# Side-chain swaps in a minibinder against the thioesterase YigI

The starting design is a 68-residue minibinder that lays two helices across the β-strands of YigI, a medium/long-chain acyl-CoA thioesterase from Burkholderiales. All structures and outcomes here are computed rather than measured.

Target sequence: MTLEHNESLSVKNPYLEWMGMTLKEWSPGYAEMHLPVSKRLGNRTGRVHGGVICTLLDSVSGYSGLYAPPGSPELHSLTLSLTTNFLDSRDGKVLVGKGYVERKGRSVFFTRAEVWVDDDLLVATAVGTFKYIRQR

Starting design: SMANLKRMLAAYQSALEQVEAVLAELYRMRAEGTGMDPEELQDKIDAQEVAVEVTRGTVERTEARVAQ

Backbone model:
């Protein structure tokens, strides 16, 4: 019998964890995170705050370039640039962020990202530039 | 869906315009002078030139998906 795993991975970041963000898929050049919509994520009108969407775009973008196989040292980065476009909004249950590496250099990597409501409606995109940083 | 793909294309076209505008501003800063370390400014220009190239590629690949 084949086990398929839909279990979330640890984000290992208190800020992201506090928001309710979970890493659903992480592979070379790709990251997918889910963020259940909750009242604390809303702005004064009850809609998901634009900053929350930006955080999701930034997080999946960074993670997409930071995949390390089990047993390998963790990789780290700093965001140099994140250019976002907000395309739409809709009430829903889950924000799904998808991040992709478009090009990877020695010290810098370049990404695109998407945020979807209920994996159905594209509500935002970003392109990003990230710098690898060393940790000892 | 095709509607999401077309929205995605428009978004990446807008991102390309924005990334190009930042590069143009960096070139202006180099030409007119700035308080920034010249080596730091050149590093930013180098990275931004790649960002433009990469974003243009994203637009082109998305255009191809819409055409299918």
């Amino acid at each position: 019998m084949t086990l398929e795993h839909n279990e979330s991975l640890s984000v290992k970041n208190p800020y992201l964890e506090w928001m309710g963000m979970t890493l659903k898929e992480w592979s070379p050049g790709y990251a997918e995170m889910h963020l259940p919509v909750s009242k604390r994520l809303g702005n004064r009108t009850g809609r998901v705050h634009g900053g929350v969407i930006c955080t999701l775009l930034d997080s999946v973008s960074g993670y997409s370039g930071l995949y390390a196989p089990p047993g390998s040292p963790e990789l780290h980065s700093l965001t140099l640039s994140l250019t976002t476009n907000f395309l739409d909004s809709r009430d829903g249950k889950v924000l799904v962020g998808k991040g992709y590496v478009e090009r990877k250099g020695r010290s810098v990597f370049f990404t695109r990202a998407e945020v979807w409501v209920d994996d159905d409606l594209l509500v935002a995109t970003a392109v990003g530039t990230f710098k690898y940083i060393r940790q000892r | 869906s095709m509607a999401n793909l077309k929205r995605m294309l428009a978004a990446y076209q807008s991102a390309l315009e924005q990334v190009e505008a930042v590069l143009a501003e960096l070139y202006r800063m180099r030409a007119e002078g700035t308080g920034m370390d010249p080596e730091e400014l050149q590093d930013k220009i180098d990275a931004q030139e790649v960002a433009v190239e990469v974003t243009r590629g994203t637009v082109e690949r998305t255009e191809a998906r819409v055409a299918q």

Binder helix 1 runs from target W116 and L122, past L87, T125 and V127, to N85 and T83. Helix 2 covers target F110 and forms salt bridges with target E102 and R103. Each mutant is compared with the baseline, the best design up to that point.

## 1. A11Y

Q: Does the A11Y mutant show higher predicted affinity than the starting design?

A: No, much lower. Binder A11, on helix 1, rests against target L87 and T125. With tyrosine there, the binder cannot be placed reliably on the target, which suggests that the ring has no room.

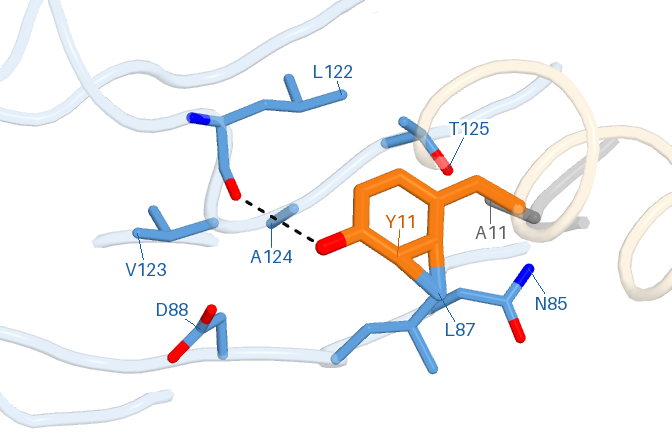
A11Y beside target N85, L87 and T125, with the old side chain in gray, the new one in orange and target residues in blue. The close-ups each come from a single predicted structure, whose polar contacts are dashed; only those that persist from model to model count as bonds in the text.

## 2. T58H

Q: Is T58H predicted to strengthen binding?

A: No, it is predicted to weaken it greatly. Binder T58, on helix 2, only grazes target E102 and R112. Histidine presses against both, but binder M8 loses target E114 and binder A15 loses target V127. Accommodating the rigid ring may disturb the seating of helix 1.

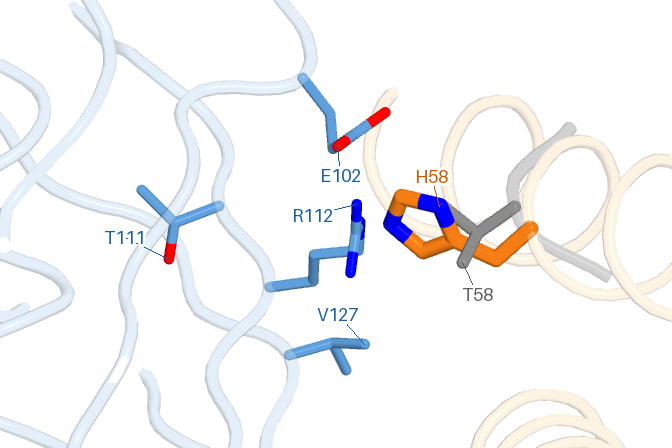
T58H with target E102, R112 and V127.

## 3. A11F

Q: Would A11F be expected to compromise the binder's hold on the target?

A: Yes, severely. Alanine's fit against target L87 and T125 gives way to a complex with no dependable arrangement. Phenylalanine lacks tyrosine's hydroxyl, so their shared bulk is the likelier problem.

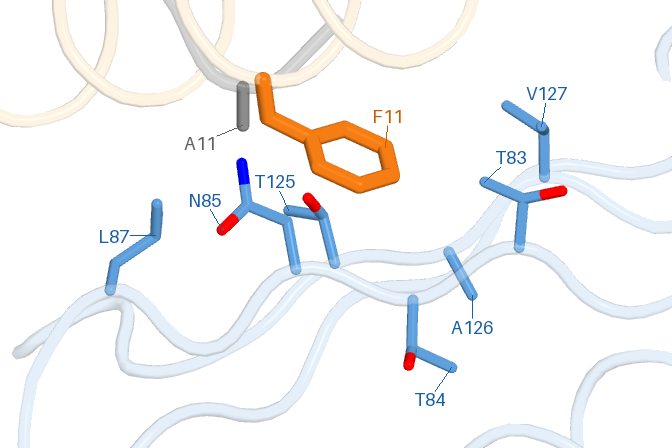
A11F with target N85, L87 and T125.

## 4. N4R

Q: What effect does N4R have on how well the binder recognises the target?

A: Predicted recognition suffers badly. Binder N4, early in helix 1, lies against target W116 and L122 and hydrogen-bonds to the backbone of D120. The arginine mutant yields no trustworthy placement, perhaps because a long, charged side chain cannot reproduce the short amide's close fit.

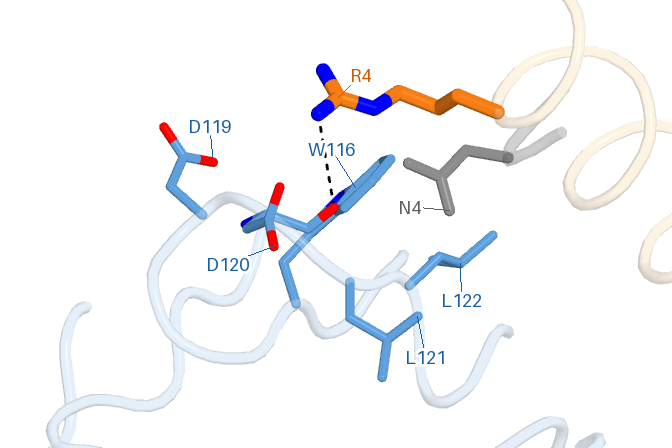
N4R with target W116, D120 and L122.

## 5. A11G

Q: How would A11G change the modelled interaction?

A: It would strengthen it greatly. Glycine gives up alanine's contacts with target L87 and T125, but its backbone hydrogen-bonds to target N85. Binder R7 now meets target L87, while binder Y12 and T58 gain hydrogen bonds to target E114 and E102, respectively. Glycine usually costs a helix some stability, but removing the methyl group appears to let this one settle closer to the strands. A11G joins the baseline.

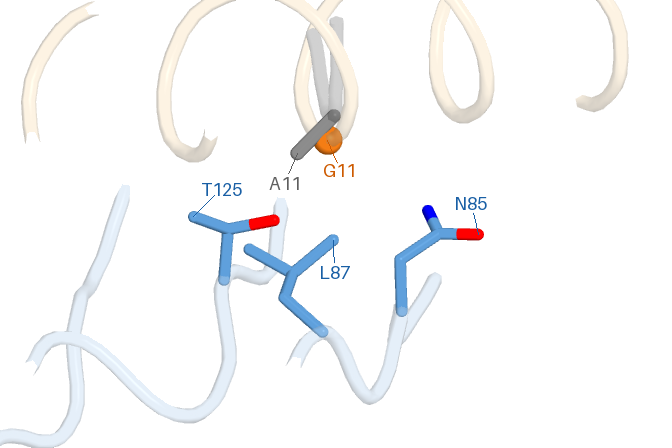
A11G with target N85, L87 and T125.

## 6. Y12W

Q: Does Y12W enhance predicted affinity over the new baseline?

A: No, it diminishes it. Binder Y12, on helix 1, lies across target R112, T125 and V127. Tryptophan keeps those neighbours but loses the hydrogen bond to target E114, and binder M8 also loses touch with that glutamate. The larger ring system probably fits the space less well.

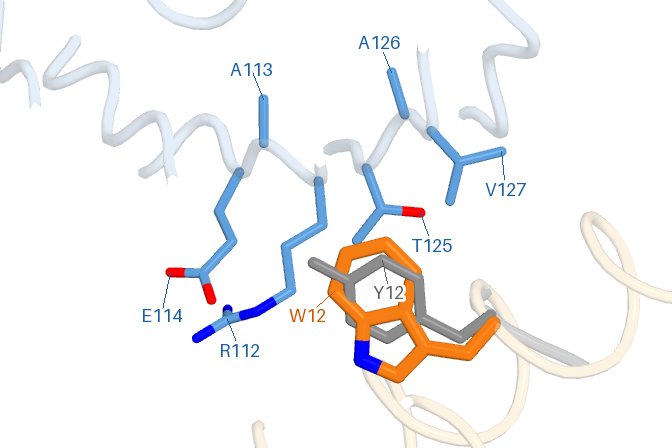
Y12W with target R112, E114, T125 and V127.

## 7. T58I

Q: Is T58I expected to strengthen binding?

A: Yes, it is. On helix 2, isoleucine trades threonine's hydrogen bond to target E102 for packing against E102 and R112. Binder Y12 gains a hydrogen bond to the backbone of target A113, and binder R61 replaces R65 as the positive charge near target R112. Charged side chains have nonpolar stems, which a branched hydrocarbon may fit better than histidine's flat, polar ring. The baseline becomes A11G/T58I.

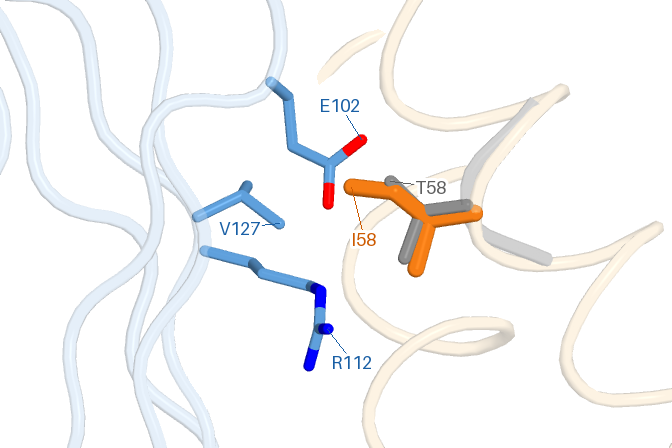
T58I with target E102, R112 and V127.

## 8. A15L

Q: Would A15L compromise the binder's predicted hold?

A: Yes, by a wide margin. Binder A15, on helix 1, touches target V127. Leucine spreads over target T83 to N85 and T125 to V127, but binder N4 no longer nestles against target L122, and binder Y12 loses its bond to target A113. The added contacts probably reflect crowding that props the helix away.

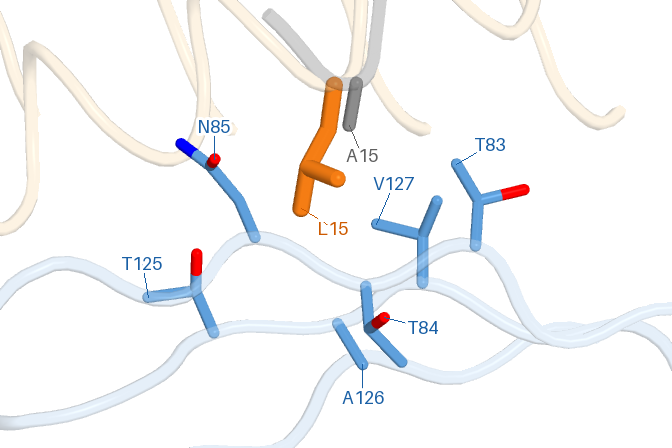
A15L with target T83, N85, T125 and V127.

## 9. Y12F

Q: Could you explain how Y12F affects recognition of the target?

A: Predicted recognition looks essentially the same. Phenylalanine still covers target R112, T125 and V127, although without the hydroxyl it bonds to neither E114 nor the A113 backbone. The ring therefore seems to supply most of this position's value. The baseline keeps tyrosine.

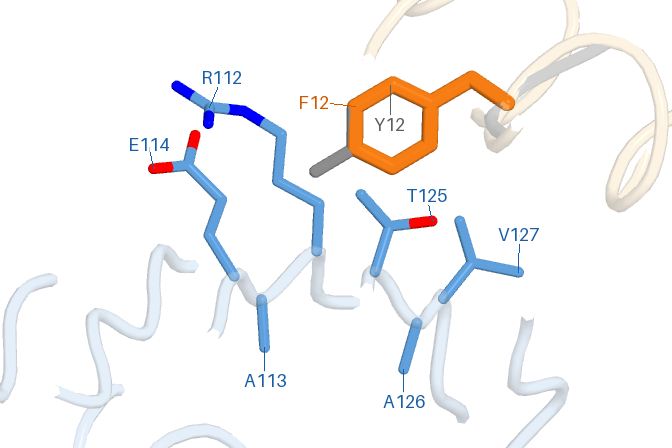
Y12F with target R112, A113, E114, T125 and V127.

## 10. V19Y

Q: How would V19Y change the computed interaction?

A: It would weaken it sharply. Binder V19, on helix 1, only brushes target T83 and V127. Tyrosine leans on both and hydrogen-bonds to target S81 and the V127 backbone, while binder Y12 loses its bond to target A113. The contacts alone do not explain so large a drop.

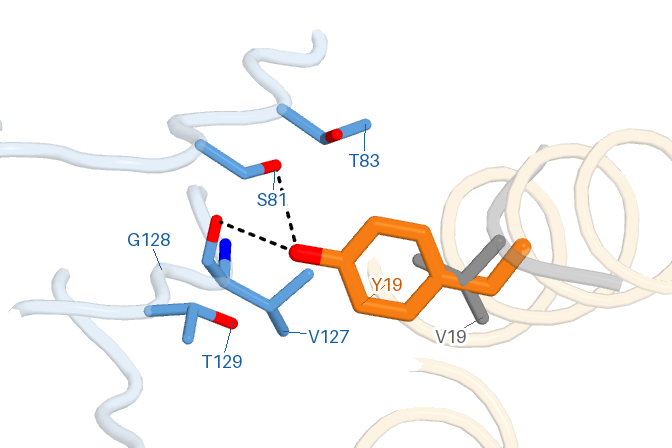
V19Y with target S81, T83 and V127.

## 11. G11T

Q: Does the G11T mutant have higher modelled affinity than the baseline?

A: No, lower. Threonine keeps the backbone bond to target N85, contacts N85, L87 and T125, and hydrogen-bonds to T125. However, binder R7 loses a salt bridge to target D88, and binder Y12 loses both hydrogen bonds. A side chain here seems to displace the helix, with threonine's own bond perhaps offsetting part of the cost.

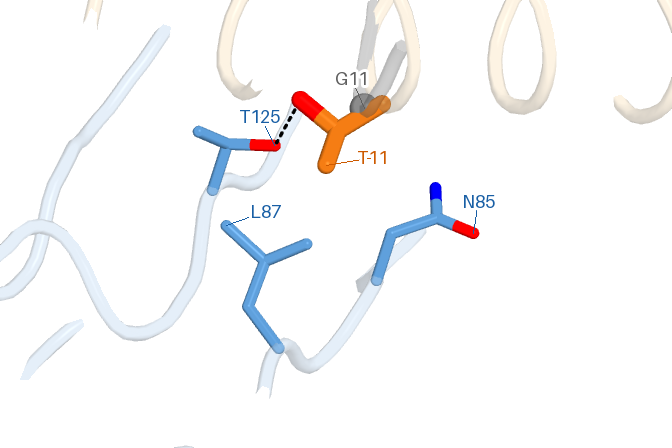
G11T with target N85, L87 and T125.

## 12. A15Q

Q: Is A15Q likely to strengthen binding?

A: No, binding is predicted to be far weaker. Where alanine meets only target V127, glutamine also reaches N85, T125 and A126, and hydrogen-bonds to T125 and the T83 backbone. Binder Y12 loses its bond to target A113. As with leucine, size is the probable obstacle, and new polar contacts do not make up for it.

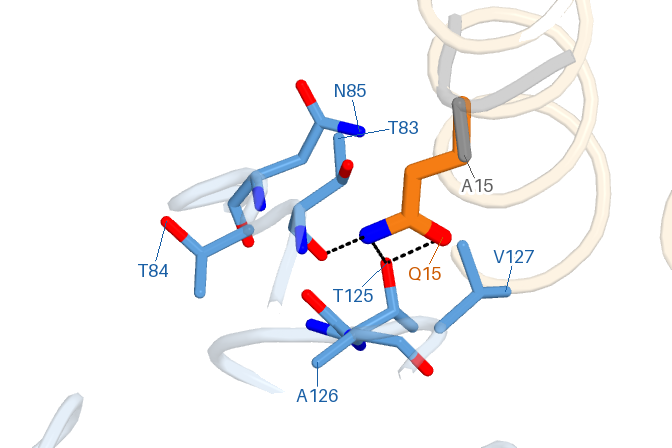
A15Q with target T83, N85, T125 and V127.

## 13. G11E

Q: Would G11E be expected to loosen the binder's hold?

A: Yes, greatly. Glutamate lodges against target N85, L87 and T125, and the backbone bond to N85 disappears. Binder N4 loses its contacts with target L122, and binder Y12 its bond to target A113. Bulk probably shifts helix 1, and confining a charge here may add to the penalty.

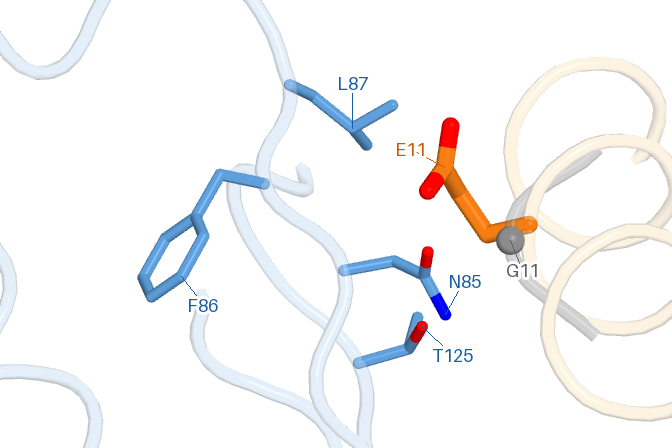
G11E with target N85, L87 and T125.

## 14. N4Q

Q: What does N4Q do to recognition of the target?

A: Recognition is predicted to suffer. In the baseline, binder N4 hydrogen-bonds to the backbones of both target D120 and L122. Glutamine keeps only the L122 bond and, while still touching target W116, shifts its packing from L122 to L121. One extra methylene apparently carries the amide past its best position.

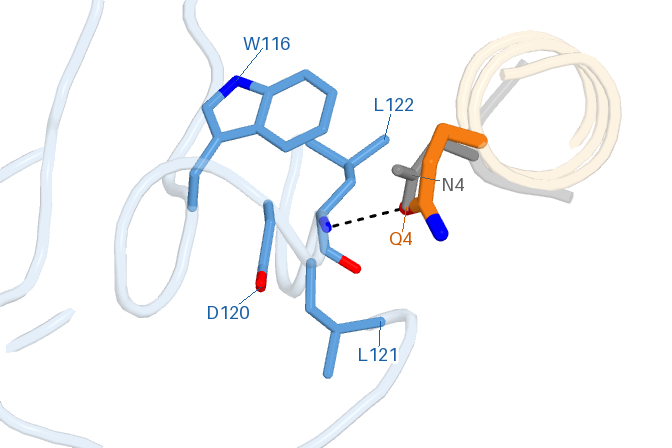
N4Q with target W116, D120, L121 and L122.

## 15. Y12N

Q: How would Y12N alter the predicted interaction?

A: It would weaken it drastically. Tyrosine spans target R112, T125 and V127 and bonds to A113 and E114, whereas asparagine scarcely reaches T125. Since phenylalanine is tolerated without those bonds, the missing ring is the likely cause.

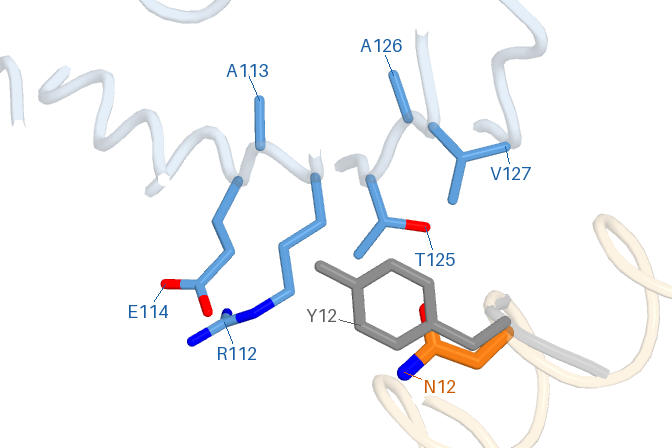
Y12N with target R112, E114, T125 and V127.

## 16. G11Q

Q: Does G11Q raise computed affinity above the baseline?

A: No, it lowers it steeply. Like glutamate, glutamine sits against target N85, L87 and T125 and forfeits the backbone bond to N85. The bond from binder Y12 to target A113 goes too. Glutamine is neutral, so charge alone is unlikely to explain the glutamate result, and lack of room fits both.

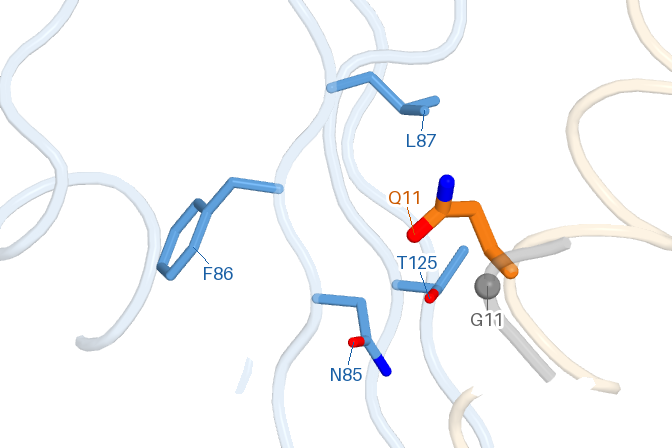
G11Q with target N85, L87 and T125.

## 17. R7I

Q: Is R7I predicted to tighten binding?

A: No, it is predicted to weaken it. Binder R7, on helix 1, lies along target loop residues L87 and D88, forms a salt bridge with D88 and hydrogen-bonds to the backbone of target L122. Isoleucine retains only the L87 contact, and binder N4 loses its packing against target L122. This site appears to reward arginine's reach and charge.

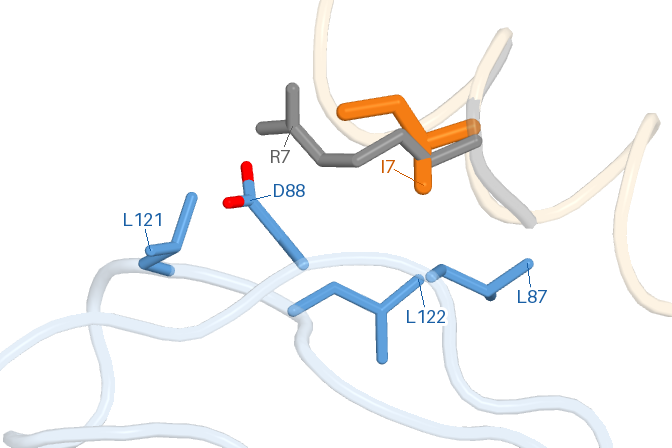
R7I with target L87, D88 and L122.

## 18. A47D

Q: Would A47D compromise the binder's hold?

A: Probably not, as the predicted hold stays about the same. Binder A47, on helix 2, makes only glancing contact with target F110, and aspartate rests against target V108 instead. The position may be exposed enough to tolerate a charge. The swap is not kept.

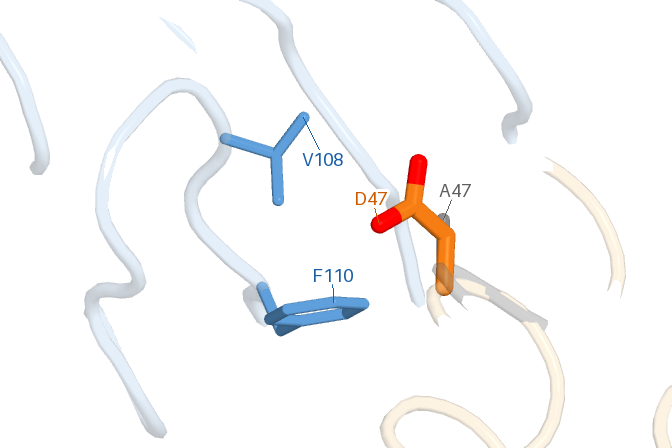
A47D with target V108 and F110.

## 19. A47I

Q: Could you explain how A47I affects recognition of the target?

A: Predicted recognition improves. Isoleucine settles against target F110, which alanine hardly reaches, joining binder V50, A51 and V54 around that ring. A larger nonpolar side chain plausibly covers more of this hydrophobic patch. A47I joins the baseline.

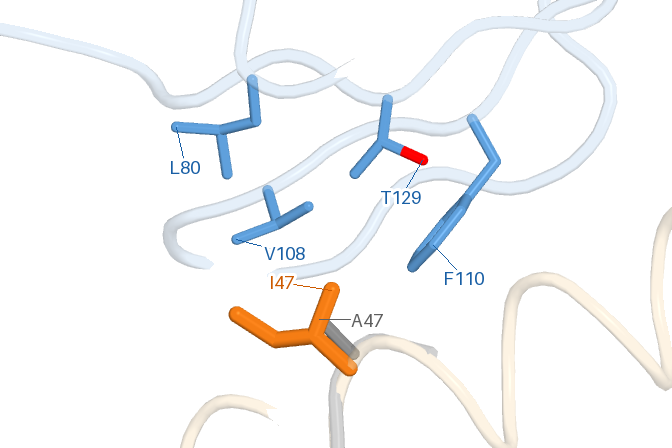
A47I with target L80, V108, F110 and T129.

## The final design

The best design overall is A11G/T58I/A47I. It is predicted to bind far better than the starting design, and its interface is modelled with confidence.

Final sequence: SMANLKRMLAGYQSALEQVEAVLAELYRMRAEGTGMDPEELQDKIDIQEVAVEVTRGIVERTEARVAQ

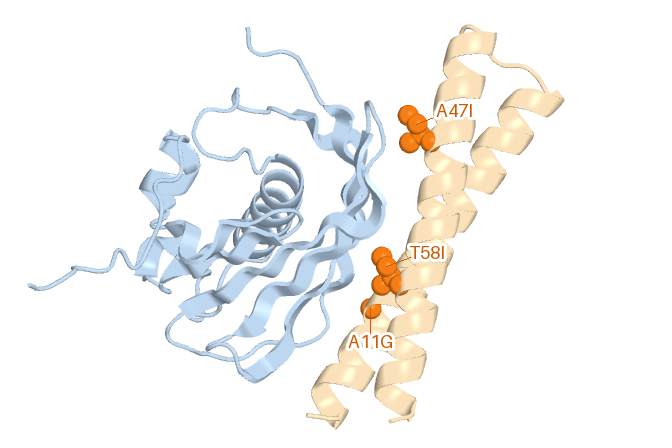
The whole final complex, with the target in pale blue, the binder in pale orange and the A11G/T58I/A47I swaps as orange spheres.

## What this target wants from a binder

The predictions favor a first helix that lies close to the strands. That means glycine at binder position 11, where the backbone bonds to target N85, and alanine at position 15, facing target V127. Binder position 12 does best with a tyrosine or phenylalanine ring over target R112, T125 and V127. Binder N4 suits the target backbone at D120 and L122, and binder R7 supplies a positive partner for target D88. Binder M8, S14 and Q18 also make contacts, though no mutant tests them.

On helix 2, the predictions favor isoleucine at position 47, against target F110, and at position 58, against target E102 and R112. These flank the binder's nonpolar V50, A51 and V54, while binder E53 and R61 pair with target R103 and E102, respectively. Those five binder residues are also untested.

The predictions argue against larger side chains at binder positions 4, 11 and 15, isoleucine at 7, tryptophan or asparagine at 12, tyrosine at 19 and histidine at 58. Extra contacts at one residue often come with losses elsewhere, so a swap is best judged by how the whole binder sits afterwards.